The target is 6-carboxy-5,6,7,8-tetrahydropterin synthase from Fastidiosibacteraceae. The site modelled for this antibody Fv spanned several helices, a short strand and neighbouring loops. Nothing was measured at the bench, so every structure and outcome here is a computational prediction.

Target sequence: MIYRVEKYLDGFSTCFRQWNAEHSHCRFLHGYAISFRLHFAAKSLDQHNWVWDFGWLKDKNHTIDGMTAKEWFHYMFDHTVVLSQKDPALETFKALEQQGLLQLRTLPYFSCEGIAEFVLNTLNPLVQQHSDNRVTLFRVDVMENNKNLGAVEVDYAH

Starting Fv: VH: QVQLVESGGGLIQPGGSLRLSCAVSGFSISDNRMTWVRQAPGKGLEWVSVIYIKGSPKYADSVVGRFTISRDNSKNTLYLQMNSLRAEDTAVYYCASREPLSYNENGFHYWGQGTLVTVSS VL: DIQMTQSPSTLSASVGDRVTITCRASQSIYNYLAWYQQKPGKAPKLLIYDASKLQSGVPSRFSGSGSGTEFTLTISSLQPDDFATYYCQQGYYNNRATFGQGTKVDIK

Computed backbone of the complex, before any changes:
């Protein structure tokens, strides 16, 4: 028996570009209201018959760089400019951040799938630690608008 | 291009105070957790303290209440204020960081050269 | 805190030998383990991160394996440059970092 739940998060104003999309307008800075769907699974329920307590998002005892998971989502994706670490213009964007004109965040590579993988790899260890390995965050969906979705999913064995 | 340079070590008597600095180039310290690690002569590595992007710093039990980690973002410099020094605080002190702008990697990619603190009467 | 125990504390080996160093964690740290090499008078150098990922510029004779509570650093064919002290380190999210006590690899 595998139990599953999901949590939807929105309210993130993110700006970005796909620097290597030379023949597309996506190479210019542009922004979307980004949202996330987090998918959790467990083989057993807790004492309240839940897979996962979503109050975890505000848990100050298990943080990422001193932030709760909710704070970390806003730090990374709300009113930020998200770029690939390989973006050739990074020094220009760092200079704009130094001038107080933007909040720069970088990822190993940029795409909805890249964001999804980054979120999964950042959060799943915290979920597993917090649940004593009972719960797994096995999938993250990233929606850059109502119509486009990128996702990553790891195998969750029965 | 990333460089960490410690300074401020020296000889001090027990009970004294010393402030270590770590000058950082190649990334902004406000966007990365920063760590102090020490190594007593002939001994292993010991984690001392970490300052996160947000929230309260953490300290090893051996130094809590005596050492304070801090940073000055305008100078891109990390500090370790060491008070009530003891002989067992004698060590080379390193500042260390993970790969800049990589939030999910484990390990300290960059280390300074270290600065020696000797606490002796 | 998570305690890290390395074995052996010292070993003697000849150039060309296969060397294995073990690190045990007091609780599961999944794959959040790093290995370092340190030579006298020098800062530690990262070899392996996330238990098995080889750091850029590190020779392929170094490899890491393991997960959970038991981890291994392997040097497939020891070279003269590899005589050093090796440390494992856990850096699990929001945990204090913890190092193993070190393993000195000496020439036989």
């Amino acid at each position: 028996m595998i139990y599953r739940v999901e949590k939807y998060l929105d309210g993130f104003s993110t700006c970005f570009r796909q620097w290597n999309a030379e023949h597309s307008h996506c190479r210019f800075l542009h922004g979307y209201a980004i949202s996330f769907r987090l998918h959790f699974a467990a083989k057993s329920l807790d004492q309240h018959n839940w897979v996962w307590d979503f109050g975890w998002l505000k848990d100050k005892n298990h943080t990422i760089d001193g932030m709760t998971a909710k704070e970390w989502f806003h730090y990374m994706f709300d009113h930020t400019v998200v770029l690939s670490q390989k973006d050739p213009a990074l020094e220009t964007f760092k200079a704009l951040e130094q001038q107080g004109l933007l909040q720069l965040r970088t990822l190993p590579y940029f795409s909805c799938e890249g964001i999804a993988e980054f979120v999964l790899n950042t959060l799943n260890p915290l979920v597993q630690q917090h649940s004593d390995n009972r719960v797994t965050l096995f999938r993250v969906d990233v929606m850059e608008n109502n119509k486009n979705l990128g996702a990553v999913e790891v195998d969750y064995a029965h | 291009q990333v460089q960490l340079v410690e300074s401020g070590g020296g000889l001090i008597q027990p009970g004294g105070s010393l402030r270590l600095s770590c000058a950082v180039s190649g990334f902004s310290i406000s966007d990365n957790r920063m760590t102090w690690v020490r190594q007593a002569p002939g001994k292993g590595l010991e984690w001392v303290s970490v300052i996160y992007i947000k929230g309260s710093p953490k300290y090893a039990d051996s130094v809590v209440g005596r050492f304070t980690i801090s940073r000055d973002n305008s100078k891109n410099t990390l500090y370790l204020q060491m008070n009530s020094l003891r002989a067992e605080d004698t060590a080379v002190y390193y500042c260390a960081s993970r790969e800049p702008l990589s939030y999910n990697e484990n390990g300290f990619h960059y280390w300074g050269q270290g600065t020696l603190v000797t606490v002796s009467s | 805190d998570i305690q890290m125990t390395q074995s052996p504390s010292t070993l003697s080996a000849s150039v060309g030998d296969r060397v294995t160093i073990t690190c045990r964690a007091s609780q599961s740290i999944y794959n959040y383990l790093a290995w370092y090499q340190q030579k006298p008078g020098k800062a530690p150098k990262l070899l392996i991160y996330d238990a098995s990922k080889l750091q850029s510029g590190v020779p392929s004779r170094f490899s890491g394996s393991g997960s959970g509570t038991e981890f291994t650093l392997t040097i497939s064919s020891l070279q003269p440059d590899d005589f050093a002290t090796y440390y494992c380190q856990q850096g699990y999210y929001n945990n204090r970092a913890t190092f193993g006590q070190g393993t000195k690899v000496d020439i036989k």

Numbering runs sequentially along each chain rather than following an antibody scheme. Antibody residues are marked VH or VL, and unmarked residues belong to the target.

The first design combined VH S56K, VH E105T and VL Y92F. Neither VH residue had a steady target contact, while VL Y92 lay against Q129 and hydrogen-bonded to its backbone. Against the starting Fv, the trio won on predicted binding by a wide margin, and it became the current lead. VL F92 gave up that bond but packed against both P125 and Q129, and VL Y93 gained a bond to the T122 backbone. The VH positions still made no steady contact, though a charge effect was possible, so no single mutation could be credited.

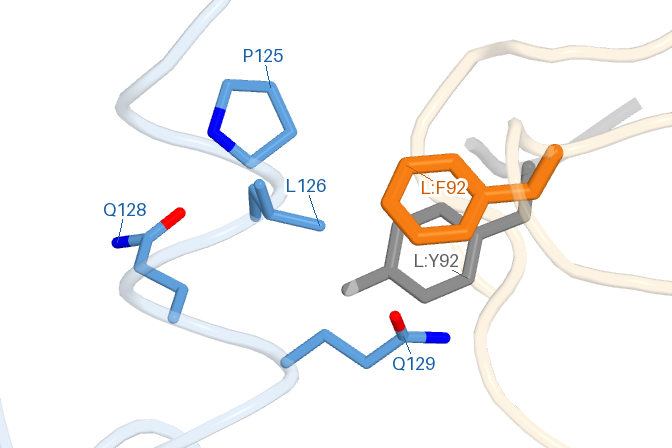
VL Y92F near P125, L126, Q128 and Q129, with the old side chain gray, the new one orange and target residues blue. Here and below, any dashes link polar atoms that lie close in one sampled model; some don't hold up in repeat predictions, and the text doesn't count them.

Next came VL Y30Q and VL N94Q. In CDR-L1, VL Y30 had rested on Q128 and bonded to N133; in CDR-L3, VL N94 had bonded to T63 and the N61 backbone. This variant was predicted to bind worse than the current lead. VL Q30 only hydrogen-bonded to Q128, and VL Q94 leaned on I64. Losing the ring or the original polar contacts could have explained it.

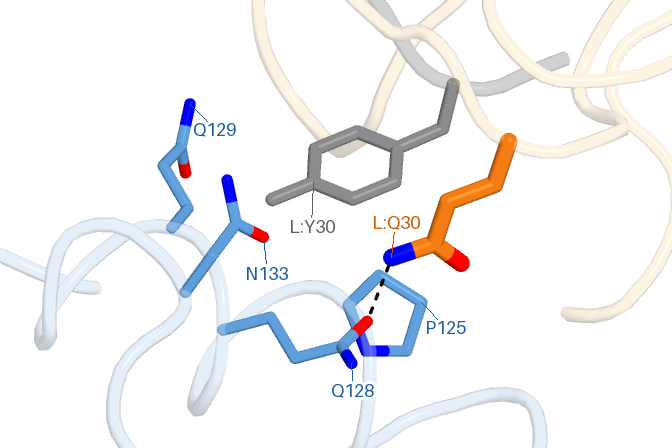
VL Y30Q beside P125, Q128, Q129 and N133.

VH R98K and VH Y103W changed CDR-H3, where the arginine formed a salt bridge with D65 and the tyrosine nestled against Y75, M76, R105, T106 and F118. Predicted affinity fell sharply. The pose shifted, VH K98 held no steady contact, and VH W103 lay against P108, E117 and N121. Lysine may have lacked the reach, or tryptophan may have been too bulky.

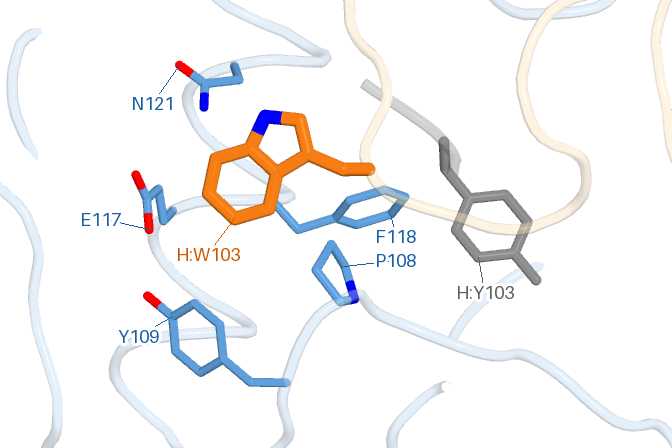
VH Y103W near P108, E117, F118 and N121, with the old binder overlaid on the new pose.

VL Y93T replaced a tyrosine that packed against I64, T122 and L126 and bonded to the T122 backbone. It was expected to weaken binding greatly. The threonine only grazed Q129, and the pose moved. Since this was a lone mutation, the tyrosine looked like an anchor, presumably spanning a gap between loop and helix that threonine could not.

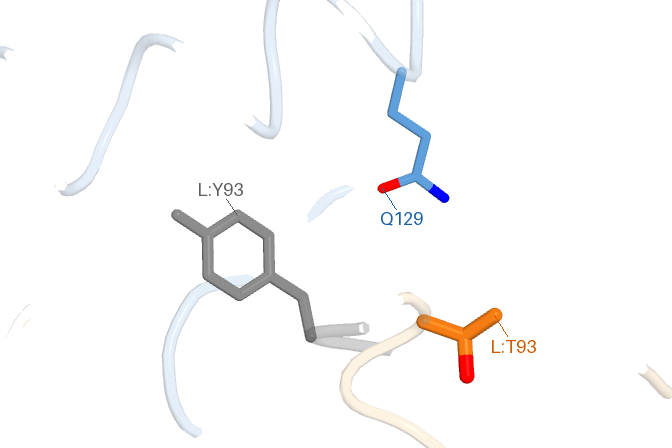
VL Y93T and Q129, with the old binder overlaid on the new pose.

VH R33L and VH Y52K altered another salt bridge partner of D65 and a ring lying over D65 and G66. Against the current lead, the pair lost heavily on modelled binding. VH L33 hardly reached D65, and VH K52 touched it without forming a salt bridge. The new positive charge apparently did not make up for the lost arginine and ring.

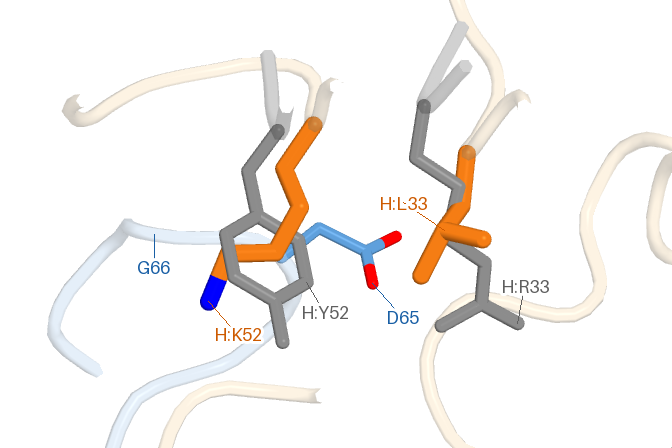
VH R33L and VH Y52K beside D65 and G66.

VH L101Y changed a CDR-H3 leucine that sat against T106 and made backbone hydrogen bonds to Q85 and T106. This variant was predicted to bind better, and it became the current lead. The tyrosine kept those contacts, added packing against K94 and L104, and hydrogen-bonded to E97, while VH Y103 gained a bond to the T106 backbone. A longer side chain with a polar tip seemed to suit this partly greasy, partly charged surface.

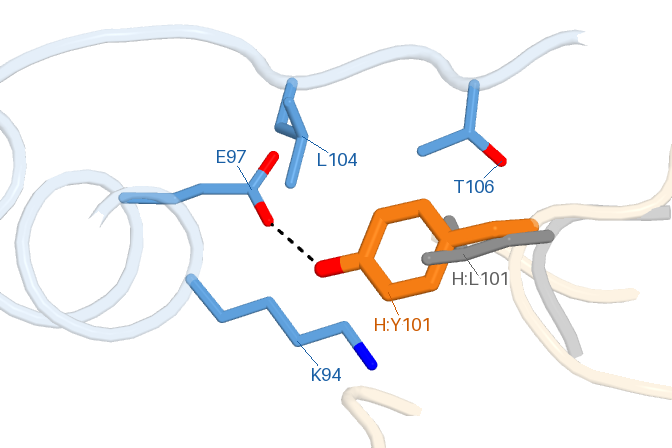
VH L101Y among K94, E97, L104 and T106.

In CDR-L1, VL N31R and VL Y32F replaced an asparagine with no steady contact and a tyrosine resting on P125. Predicted affinity rose, and both mutations were carried into the current lead. VL R31 reached the N121 backbone with a hydrogen bond, and VL F32 stayed on P125. The arginine's reach was a plausible reason, though the two were never separated.

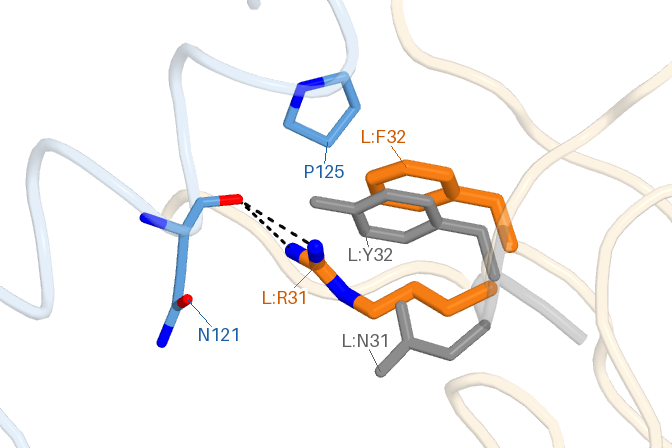
VL N31R and VL Y32F near N121 and P125.

The next design carried VH N104Q, VL Y30L and VL N94G. VH N104 had packed against F118 and T122 and bonded to the latter. VL Y30 now covered P125, Q128 and Q129, bonding to N133 and the Q129 backbone, and VL N94 bonded to the N61 backbone. The set was expected to weaken binding severely. VH Q104 kept only F118, VL L30 kept only P125, and VL G94 brushed D65. VH I53 and VH K54 also lost their backbone bonds to D65, so the damage was probably spread out.

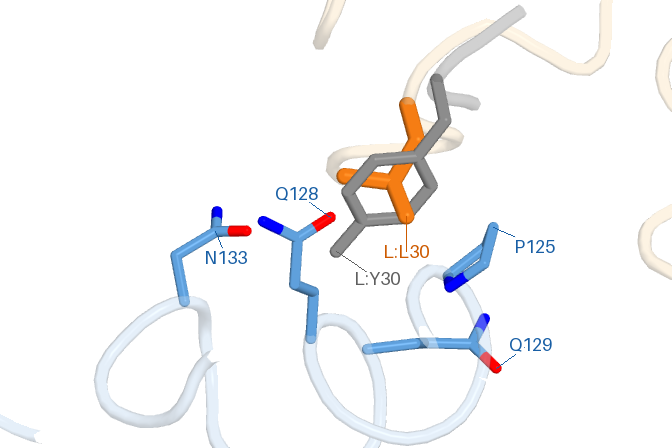
VL Y30L beside P125, Q128, Q129 and N133.

VH Y101N and VL F92S swapped out two rings, the first engaging K94, E97, L104 and T106, the second P125 and Q129. Against the current lead, this design lost on computed binding by a large margin. VH N101 only bonded to T106, and VL S92 had no steady contact. Both small side chains presumably left too much surface uncovered.

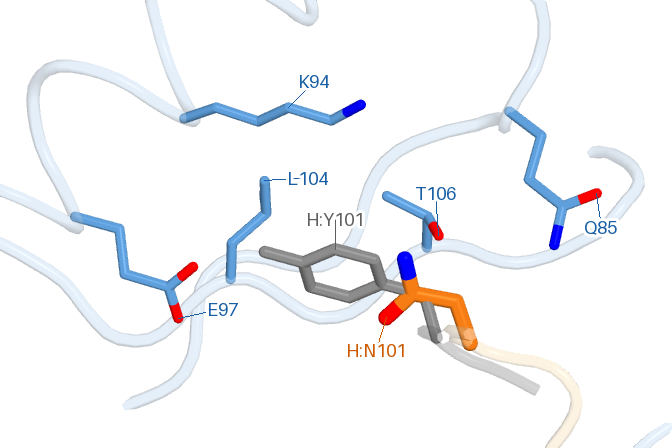
VH Y101N near Q85, K94, E97, L104 and T106.

VH Y103I tested on its own the tyrosine that contacted Y75, M76, R105 and F118 and bonded to the T106 backbone. The variant was predicted to bind far worse. Isoleucine still packed, against D65, W72, Y75 and F118, but lost M76, R105 and the hydrogen bond. Hydrophobicity alone did not seem to be enough there.

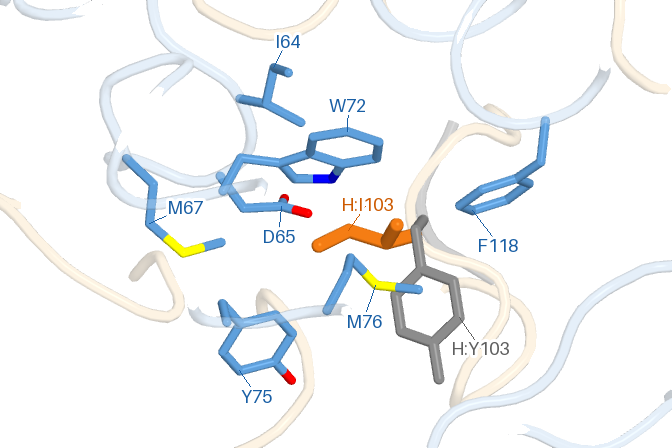
VH Y103I among D65, W72, Y75, M76 and F118.

VH D31N, VH Y103A and VH N104F replaced an aspartate close to the like-charged E97, that same tyrosine, and the asparagine on F118 and T122. Predicted affinity dropped steeply. VH N31 bonded to Y75 and E97, VH A103 barely met D65 and F118, and VH F104 packed against I64 and F118 without the T122 bond. Any benefit from easing the charge repulsion was probably swamped by the CDR-H3 changes.

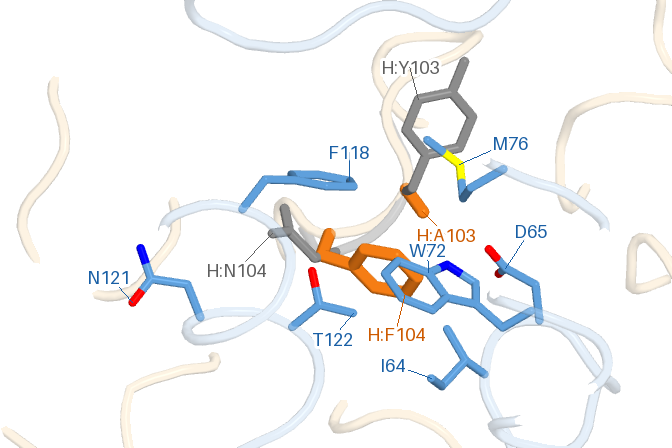
VH Y103A and VH N104F near I64, D65, F118 and T122.

VH Y52R, VH Y103L and VL N94Y changed the ring over D65 and G66, the tyrosine against Y75, M76, R105 and F118, and the asparagine bonded to N61. They were expected to weaken binding substantially. VH R52 retained its packing, but neither VH L103 nor VL Y94 held a steady contact. Given the isoleucine result, losing VH Y103 was the main suspect.

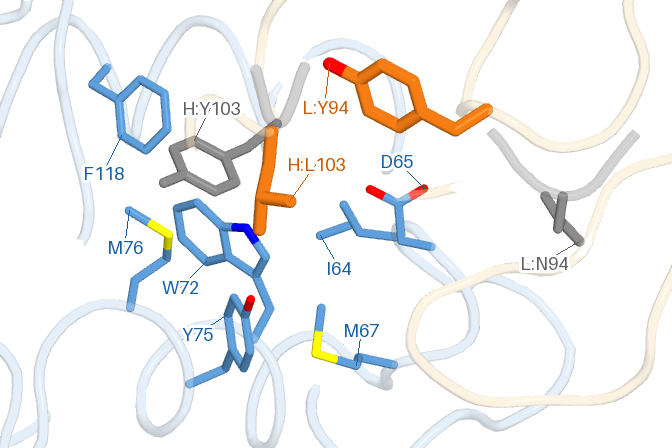
VH Y103L and VL N94Y near I64, D65, Y75, M76 and F118.

VL Y30L and VL Y93L put leucines in place of the tyrosine spanning P125, Q128, Q129 and N133 and the one against I64, T122 and L126. Against the current lead, they lost badly on predicted binding. VL L30 touched just P125 and VL L93 just L126, with the hydrogen bonds gone. Leucine seemingly offered neither the reach nor the polar tip these spots needed.

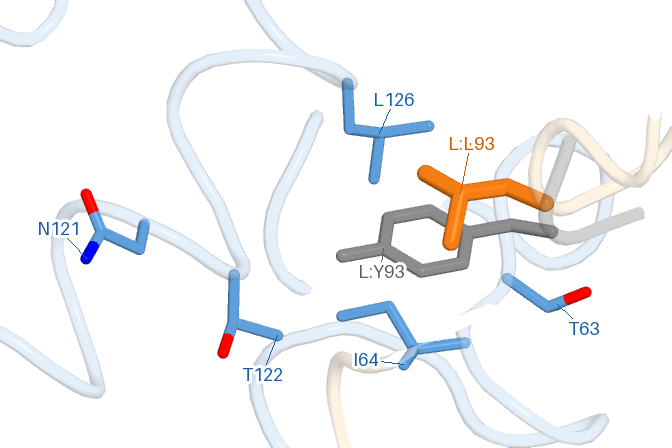
VL Y93L near I64, T122 and L126.

VH K54L and VH R98D changed a CDR-H2 lysine that lay against M67 and paired backbone to backbone with D65, along with an arginine salt-bridged to D65. The variant was predicted to bind worse. VH L54 packed against M67 and Y75, but the backbone bonds from it and VH I53 disappeared, and VH D98 made no steady contact. An acid was presumably a poor neighbour for D65, though the drop was smaller than in the design containing VH R98K.

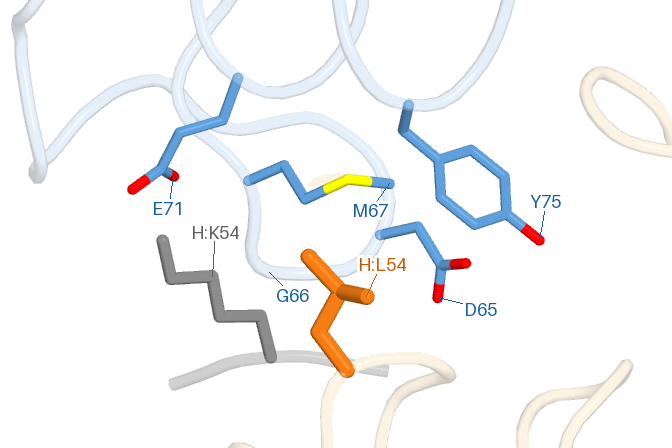
VH K54L near D65, M67 and Y75.

VH Y52R returned with VH N104L, replacing the ring on D65 and G66 and the asparagine on F118 and T122. Predicted affinity decreased. VH R52 again packed without a salt bridge, and VH L104 contacted F118, N121 and T122 but could not hydrogen-bond through its side chain. VL R31 also lost its bond to N121. The added packing may not have repaid the missing bonds.

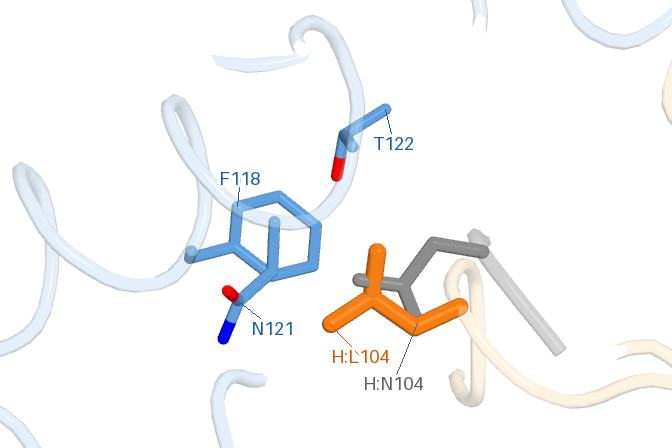
VH N104L beside F118, N121 and T122.

VH Y101N was then paired with VL F92W, again replacing the rings on K94, E97, L104 and T106 and on P125 and Q129. The pair was expected to weaken binding. VH N101 only skimmed Q85 and T106, while VL W92 kept both of the phenylalanine's contacts. The loss was milder than with VL F92S, which suggested that a ring at VL 92 mattered.

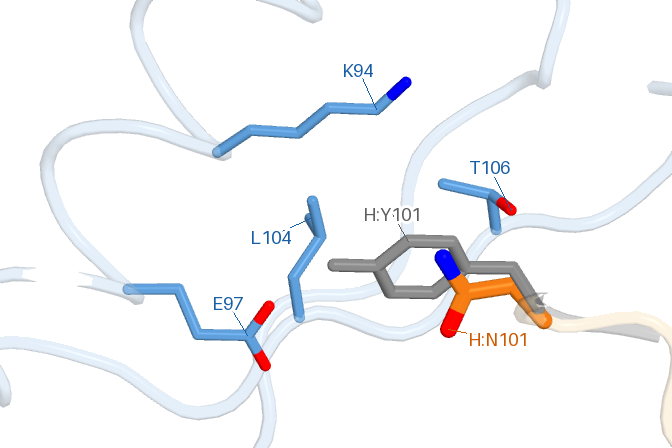
VH Y101N near K94, E97, L104 and T106.

The best design overall carried VH S56K, VH L101Y, VH E105T, VL N31R, VL Y32F and VL Y92F. It had a confidently modelled interface and was predicted to bind far better than the starting Fv.

Final Fv: VH: QVQLVESGGGLIQPGGSLRLSCAVSGFSISDNRMTWVRQAPGKGLEWVSVIYIKGKPKYADSVVGRFTISRDNSKNTLYLQMNSLRAEDTAVYYCASREPYSYNTNGFHYWGQGTLVTVSS VL: DIQMTQSPSTLSASVGDRVTITCRASQSIYRFLAWYQQKPGKAPKLLIYDASKLQSGVPSRFSGSGSGTEFTLTISSLQPDDFATYYCQQGFYNNRATFGQGTKVDIK

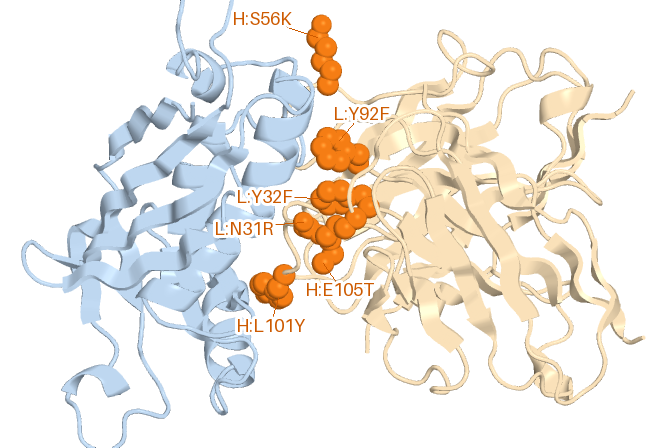
The final complex, with the target pale blue, the binder pale orange and side chains that differ from the start shown as orange spheres.

For this target, the predictions favored tyrosines that both packed and hydrogen-bonded. Single mutations supported VH Y103 against Y75, M76 and F118, VL Y93 against I64, T122 and L126, and VH Y101 between K94, E97 and L104. Combined mutations gave weaker support for VL Y30 near Q128 and N133, and for a ring at VL 92 over P125 and Q129.

The favored designs also surrounded D65 with VH R33, VH R98, VH Y52 and the CDR-H2 backbone, kept the small polar VH N104 on T122, and reached N121 with VL R31. The predictions argued against trading the contact rings for aliphatic or small polar residues, disturbing the partners of D65, or assuming that a bigger side chain would fit better.